# Fitting a minibinder to a DUF1330 protein

A glutamate on the target meets the start of the binder's fourth helix, where backbone groups hydrogen-bond to it. The target is a DUF1330 domain-containing protein from Alphaproteobacteria, and the binder is a 91-residue minibinder.

Target sequence: MIHMLSGFNLKDDESLETFRADYAAFVKDLEAAGVIAGASPLARRVADTPMDTVEDNPRQYFSVLSFRDRAQLDASYAHIEARAAPGTSSHLTMYRRLRDTVFTCWEDMG

Starting binder: MTKAEELEEKIDNLMESYMGISDEEFAKKALKIAEEIKKEAKNEEQLKKVEDFQKTAKEWLSEVEAGNEVPGLYLATVTRLKQAFDAVLLH

Computed backbone of the complex, before any changes:
Amino acid sequence: MIHMLSGFNLKDDESLETFRADYAAFVKDLEAAGVIAGASPLARRVADTPMDTVEDNPRQYFSVLSFRDRAQLDASYAHIEARAAPGTSSHLTMYRRLRDTVFTCWEDMG
Amino acid sequence: MTKAEELEEKIDNLMESYMGISDEEFAKKALKIAEEIKKEAKNEEQLKKVEDFQKTAKEWLSEVEAGNEVPGLYLATVTRLKQAFDAVLLH
Repeated sequence: MIHMLSGFNLKDDESLETFRADYAAFVKDLEAAGVIAGASPLARRVADTPMDTVEDNPRQYFSVLSFRDRAQLDASYAHIEARAAPGTSSHLTMYRRLRDTVFTCWEDMG
Repeated sequence: MTKAEELEEKIDNLMESYMGISDEEFAKKALKIAEEIKKEAKNEEQLKKVEDFQKTAKEWLSEVEAGNEVPGLYLATVTRLKQAFDAVLLH
């Protein structure tokens, strides 16, 4: 299984409530299209713990999308880039609210 | 309107236009916005972030003009352009 961690901040004056709704709609679209195997809950950074070691511009929010394999991952990108609703528009609606995005993918080794 | 607000709006408008324009036009518009971001760079670190995006986007544009597909063009462009904008105009 392949996982993608997304870390990000919201733009100034963006509502967390609105973003949570748009993110949920985006995930629901990906699930309905069959291009993800799972999604973690939208998560908020826990500061003031020894294992929070990021020093420069720590991101306040996180999410993880999971894919069965590389073929499903590639299909998710194609779905978003299709220039069609809902895939392209649901991503745009959610993504435009973000700043400081960072992405890391990893594969389960067993 | 501040320069940061103006450029952020331009990036948002570019993303919204993706559904109605070609990959070639999308990449060219992204490079025009990158030139504007570059003018606002205040140090070598910020300049390098914009120049790294420009180099990569020019390579994508060259592939598209040659008739080749560039899978992930939209996602990589919007992500890296916004990262350059954030670094120069917001941080």

All structures and binding outcomes here are predictions, untested by experiment. Each mutant is built on and compared with the working design, the best so far, and every substitution is in the binder.

## The first two helices and the facing surface

Is it true that D23->K would impair recognition of the target? Yes, predicted recognition suffers. In helix 2, D23 forms a salt bridge with target R83. Lysine finds no lasting partner and the binder shifts, plausibly because a positive charge now faces the arginine.

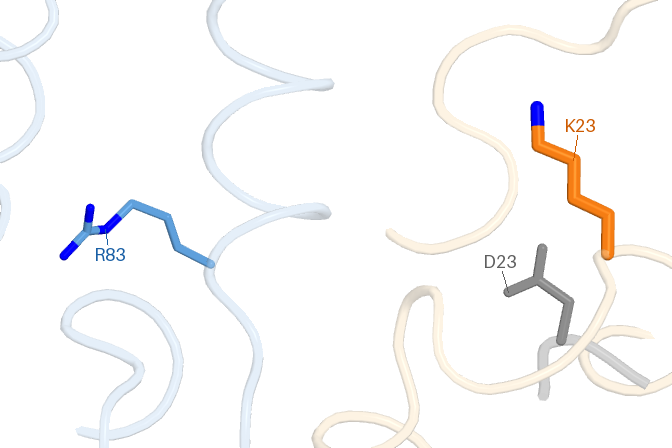
D23->K beside target R83, with the old side chain gray, the new one orange and the target residue blue. In every panel, a dashed line is a polar contact in that particular model; a bond that most other predictions lack is treated as absent in the text.

If we introduce E8->W and L75->W, should the binder improve? No, expect a decline. In helix 1, W8 touches target K11 but loses the salt bridges to target K11 and R99. In helix 4, W75 reaches target L92 and Y95, giving up target Y77 and a backbone hydrogen bond to target E81. Either substitution could be responsible.

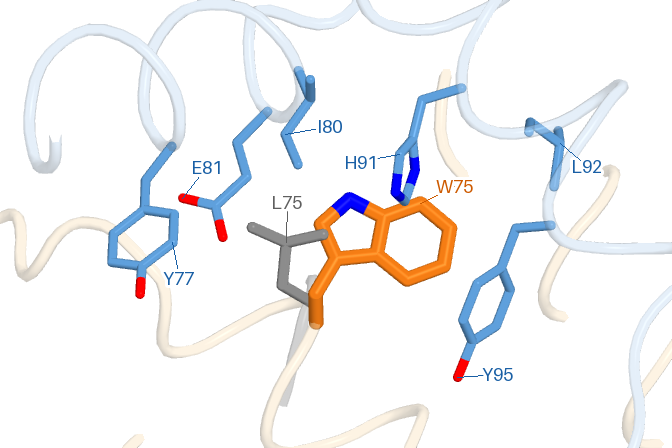
L75->W among target Y77, I80, E81, H91, L92 and Y95.

True or false: Y18->D with I21->Y would cost some binding? True, and the predicted loss is large. Y18, in helix 1, lies against target E81, R83 and T88 and hydrogen-bonds to the first two. Aspartate keeps none of this, while loop position 21 loses its backbone bond to target R83.

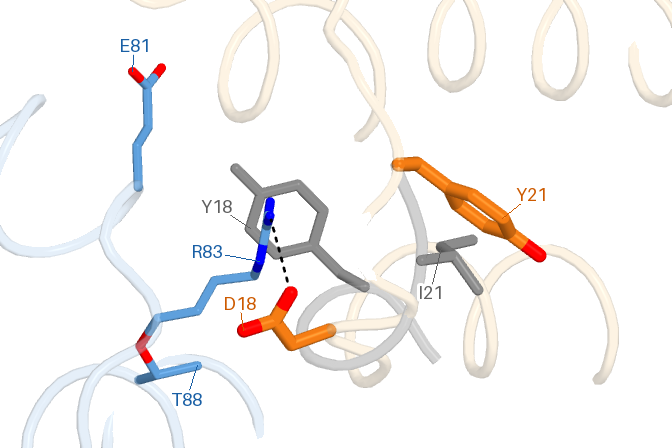
Y18->D and I21->Y with target E81, R83 and T88.

Does M19->Y with T79->L reduce affinity? Yes, predicted affinity falls. In helix 1, Y19 stays on target R83 but exchanges target A84 and T88 for S89, perhaps fitting less well than flexible methionine. In helix 4, L79 still meets target F103 but has no hydroxyl for target Y95. The two effects cannot be separated.

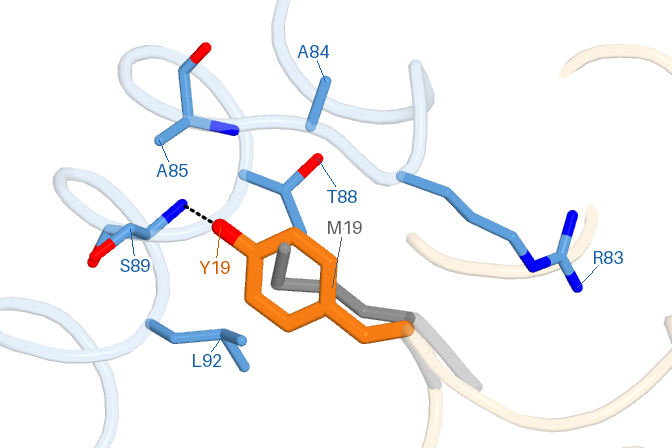
M19->Y near target R83, A84, T88 and S89.

Could D12->Q give a tighter hold? No, the modelled hold is looser. Neutral glutamine removes this helix 1 position's salt bridge to target K11, and nearby binder M15 leaves target R96. The lost charge pairing may be only part of the cause.

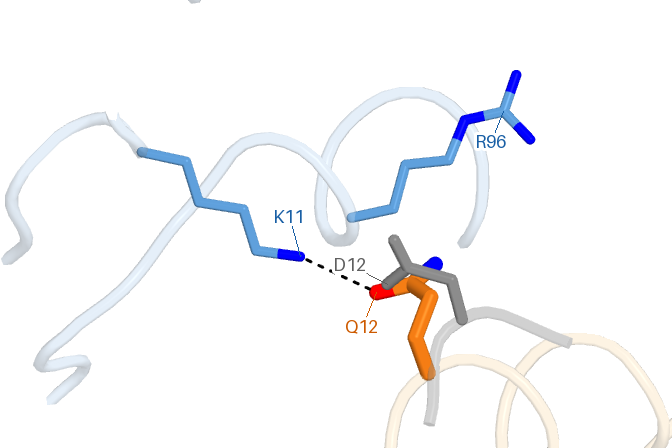
D12->Q with target K11 and R96.

Is Y18->Q with I21->Q an upgrade or a downgrade for binding? A large predicted downgrade. Q18 only grazes target R83, and Q21 loses the backbone bond to it. A flexible polar side chain seems a poor stand-in for tyrosine's ring, though both substitutions may contribute.

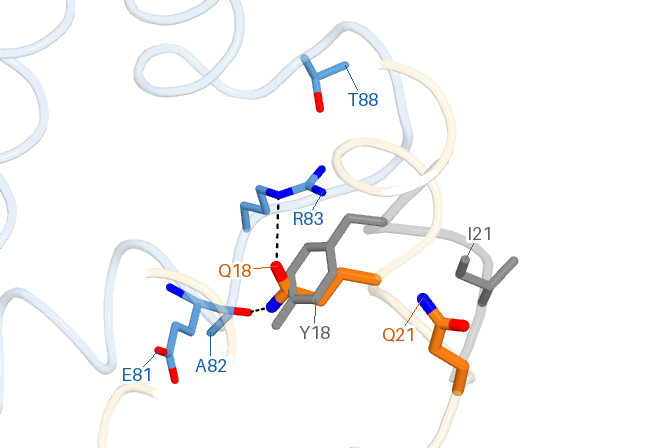
Y18->Q and I21->Q with target E81, A82, R83 and T88.

Would Y18->I alone impair recognition? Yes, predicted recognition is impaired. Isoleucine keeps the packing and backbone bond with target R83 but loses target E81 and T88, along with the side-chain hydrogen bonds. This mutant isolates position 18 and suggests that hydrophobicity supplies only part of what tyrosine offers.

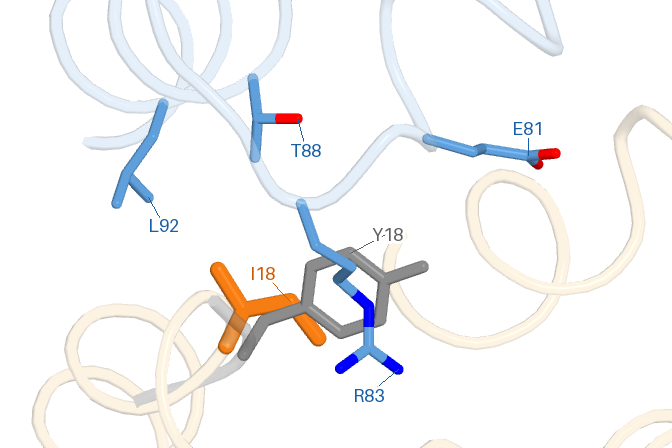
Y18->I with target E81, R83, T88 and L92.

## Helix 1 and the two ends of helix 4

Should we expect improvement from M15->I and P71->I? No, expect no meaningful change. In helix 1, M15 rests on target L92 and R96, whereas the shorter isoleucine only brushes the target. I71, in the loop before helix 4, gains packing on target Y77, which may compensate.

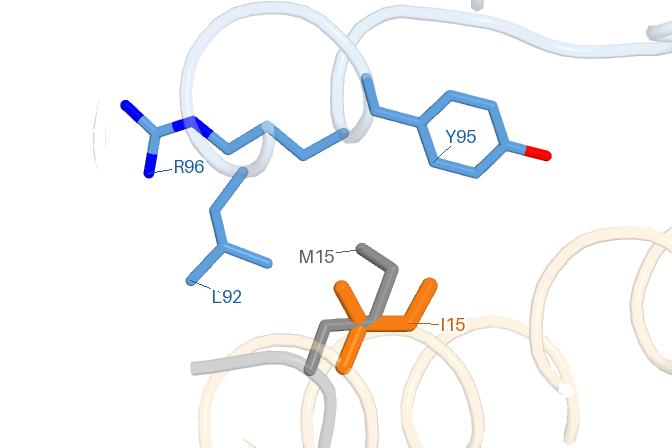
M15->I with target L92, Y95 and R96.

True or false: E16->D with G72->H would cost some binding? False, predicted binding is retained. In helix 1, the shorter acid leaves target L92 but preserves the salt bridge to target R96. Loop residue H72 trades a backbone bond to target E81 for contact with target Y77.

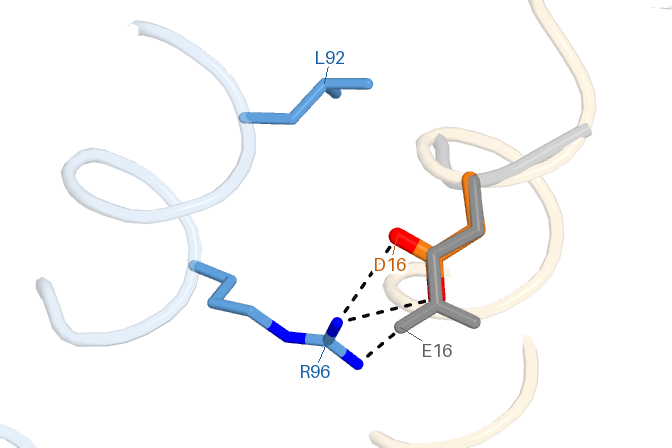
E16->D with target L92 and R96.

Does Y18->G with I21->Y reduce affinity? Yes, computed affinity drops sharply. Glycine has no side chain to lay against target E81, R83 and T88, and Y21 makes no lasting contact. Every mutant changing both positions fares far worse, consistent with a reliance on this grip around target R83.

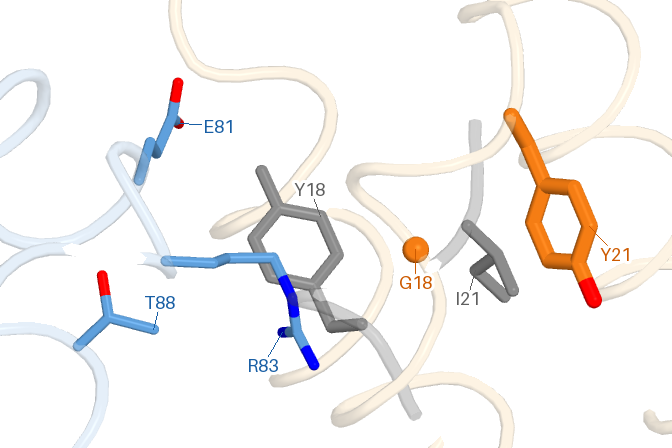
Y18->G and I21->Y with target E81, R83 and T88.

Could D86->H tighten the hold? No, a looser hold is predicted. Late in helix 4, D86 lies against target R99 and bonds to the backbone of target D100, despite that residue's like charge. Histidine swaps these for other contacts with target D100, while binder H91 loses its own bond there. An acid apparently suits this spot better.

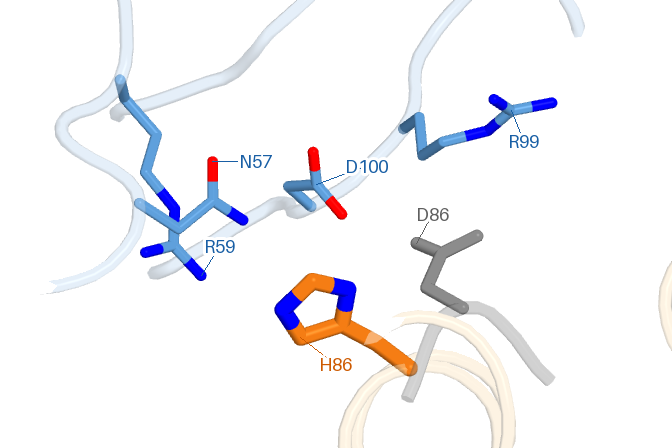
D86->H with target N57, R59, R99 and D100.

Is G72->N with Y74->K an upgrade or a downgrade? Neither, the prediction is a sideways move. N72 meets target Y77, while K74, early in helix 4, gives up tyrosine's packing on target I80 and E81. Both lose backbone bonds to target E81, and the binder shifts. The contacts do not explain this tolerance. The starting binder remains the working design.

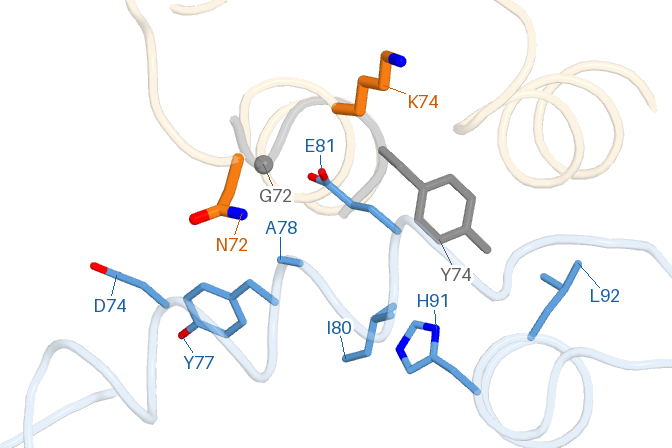
G72->N and Y74->K near target Y77, I80 and E81.

## The face of helix 4 and the flanking loops

Is it true that K82->F would impair recognition? No, predicted recognition improves. In helix 4, K82 touches target Y95 and bonds to the backbone of target L98, but sits near the positive target K11. Phenylalanine has no stable contact in this mutant, so relief of repulsion is a plausible explanation. F82 joins the working design.

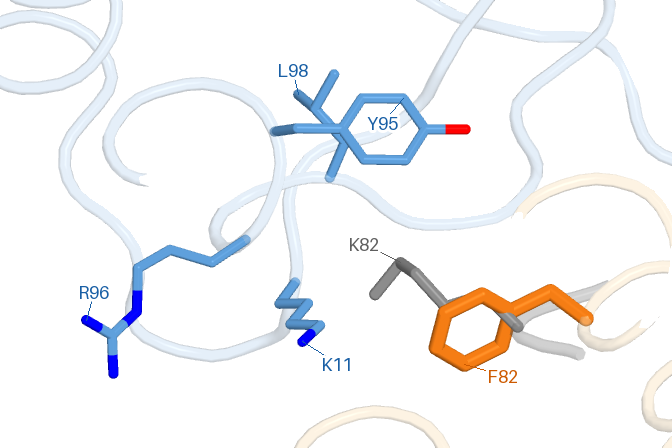
K82->F with target K11, Y95, R96 and L98.

If we introduce S22->V and D23->S, should the binder improve? No, expect much the same result. Loop position 22 only skims target R83 either way. S23 replaces the salt bridge to that arginine with a hydrogen bond, which may be why serine is tolerated where lysine is not. Neither substitution is kept.

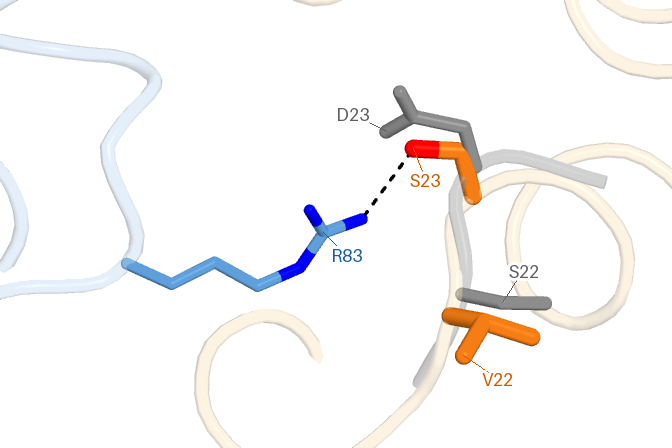
S22->V and D23->S beside target R83.

True or false: E69->K with T79->A would cost some binding? False, a gain is predicted. A79 keeps contact with target F103 without the hydrogen bond to target Y95, and loop residue K69 brings a like charge near target R83. Neither change explains the gain, although new packing of binder P71 on target D74 and Y77 may help. Both substitutions enter the working design.

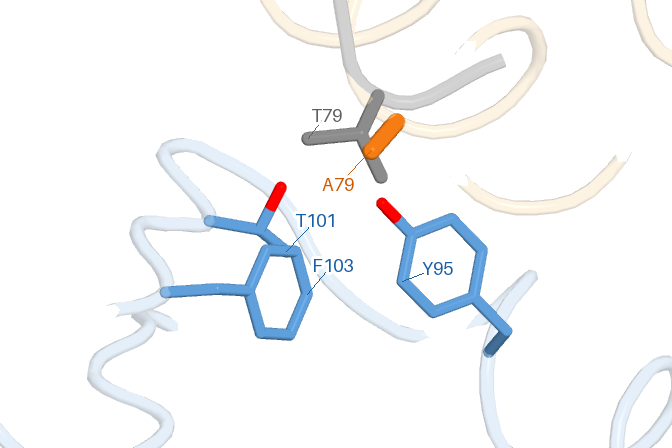
T79->A with target Y95, T101 and F103.

Does I33->L with D86->E reduce affinity? No, it raises predicted affinity. Position 33, in helix 2, has no regular target partner before or after. E86 preserves aspartate's contacts with target R99 and D100, and its extra length may ease the fit, but the contacts do not reveal which substitution helps. Both are carried forward.

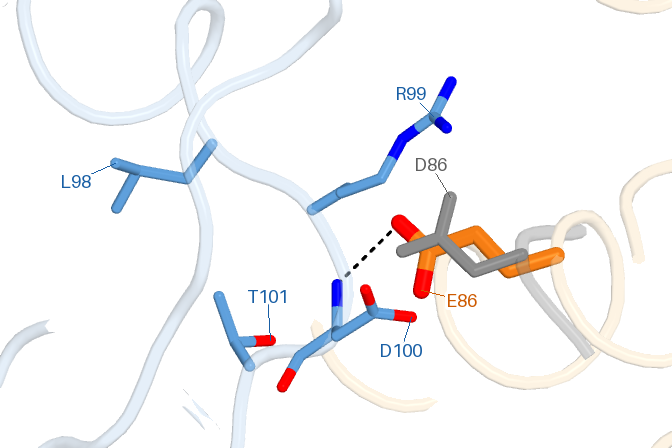
D86->E with target L98, R99, D100 and T101.

## The whole interface

The best design combines I33->L, E69->K, T79->A, K82->F and D86->E. It ranks far above the start, and its interface is predicted with confidence.

Final binder: MTKAEELEEKIDNLMESYMGISDEEFAKKALKLAEEIKKEAKNEEQLKKVEDFQKTAKEWLSEVEAGNKVPGLYLATVARLFQAFEAVLLH

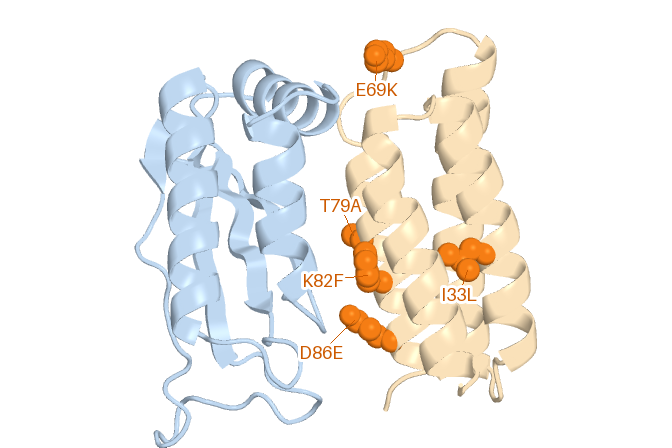
The final complex, with the target pale blue, the binder pale orange and side chains that differ from the start as orange spheres.

Around target E81, R83 and T88, the predictions favor tyrosine at binder position 18, accompanied by M19 and the backbone of I21. Binder position 23 suits an acid or a small hydrogen-bonding side chain for target R83, and either acid at position 16 pairs with target R96.

Along helix 4, the favored design offers backbone hydrogen bonds to target E81 and leucine at 75 to target Y77 and I80. Nonpolar V78 and F82 settle on target Y95 in the final complex, small A79 meets target F103, and Q83 and an acid at 86 bond to the target backbone.

The predictions argue against replacing binder Y18, especially together with I21, and against lysine at 23 or 82, glutamine at 12 and histidine at 86. Bulky aromatics at 8, 19 and 75 also warrant caution, though they appear only in paired substitutions.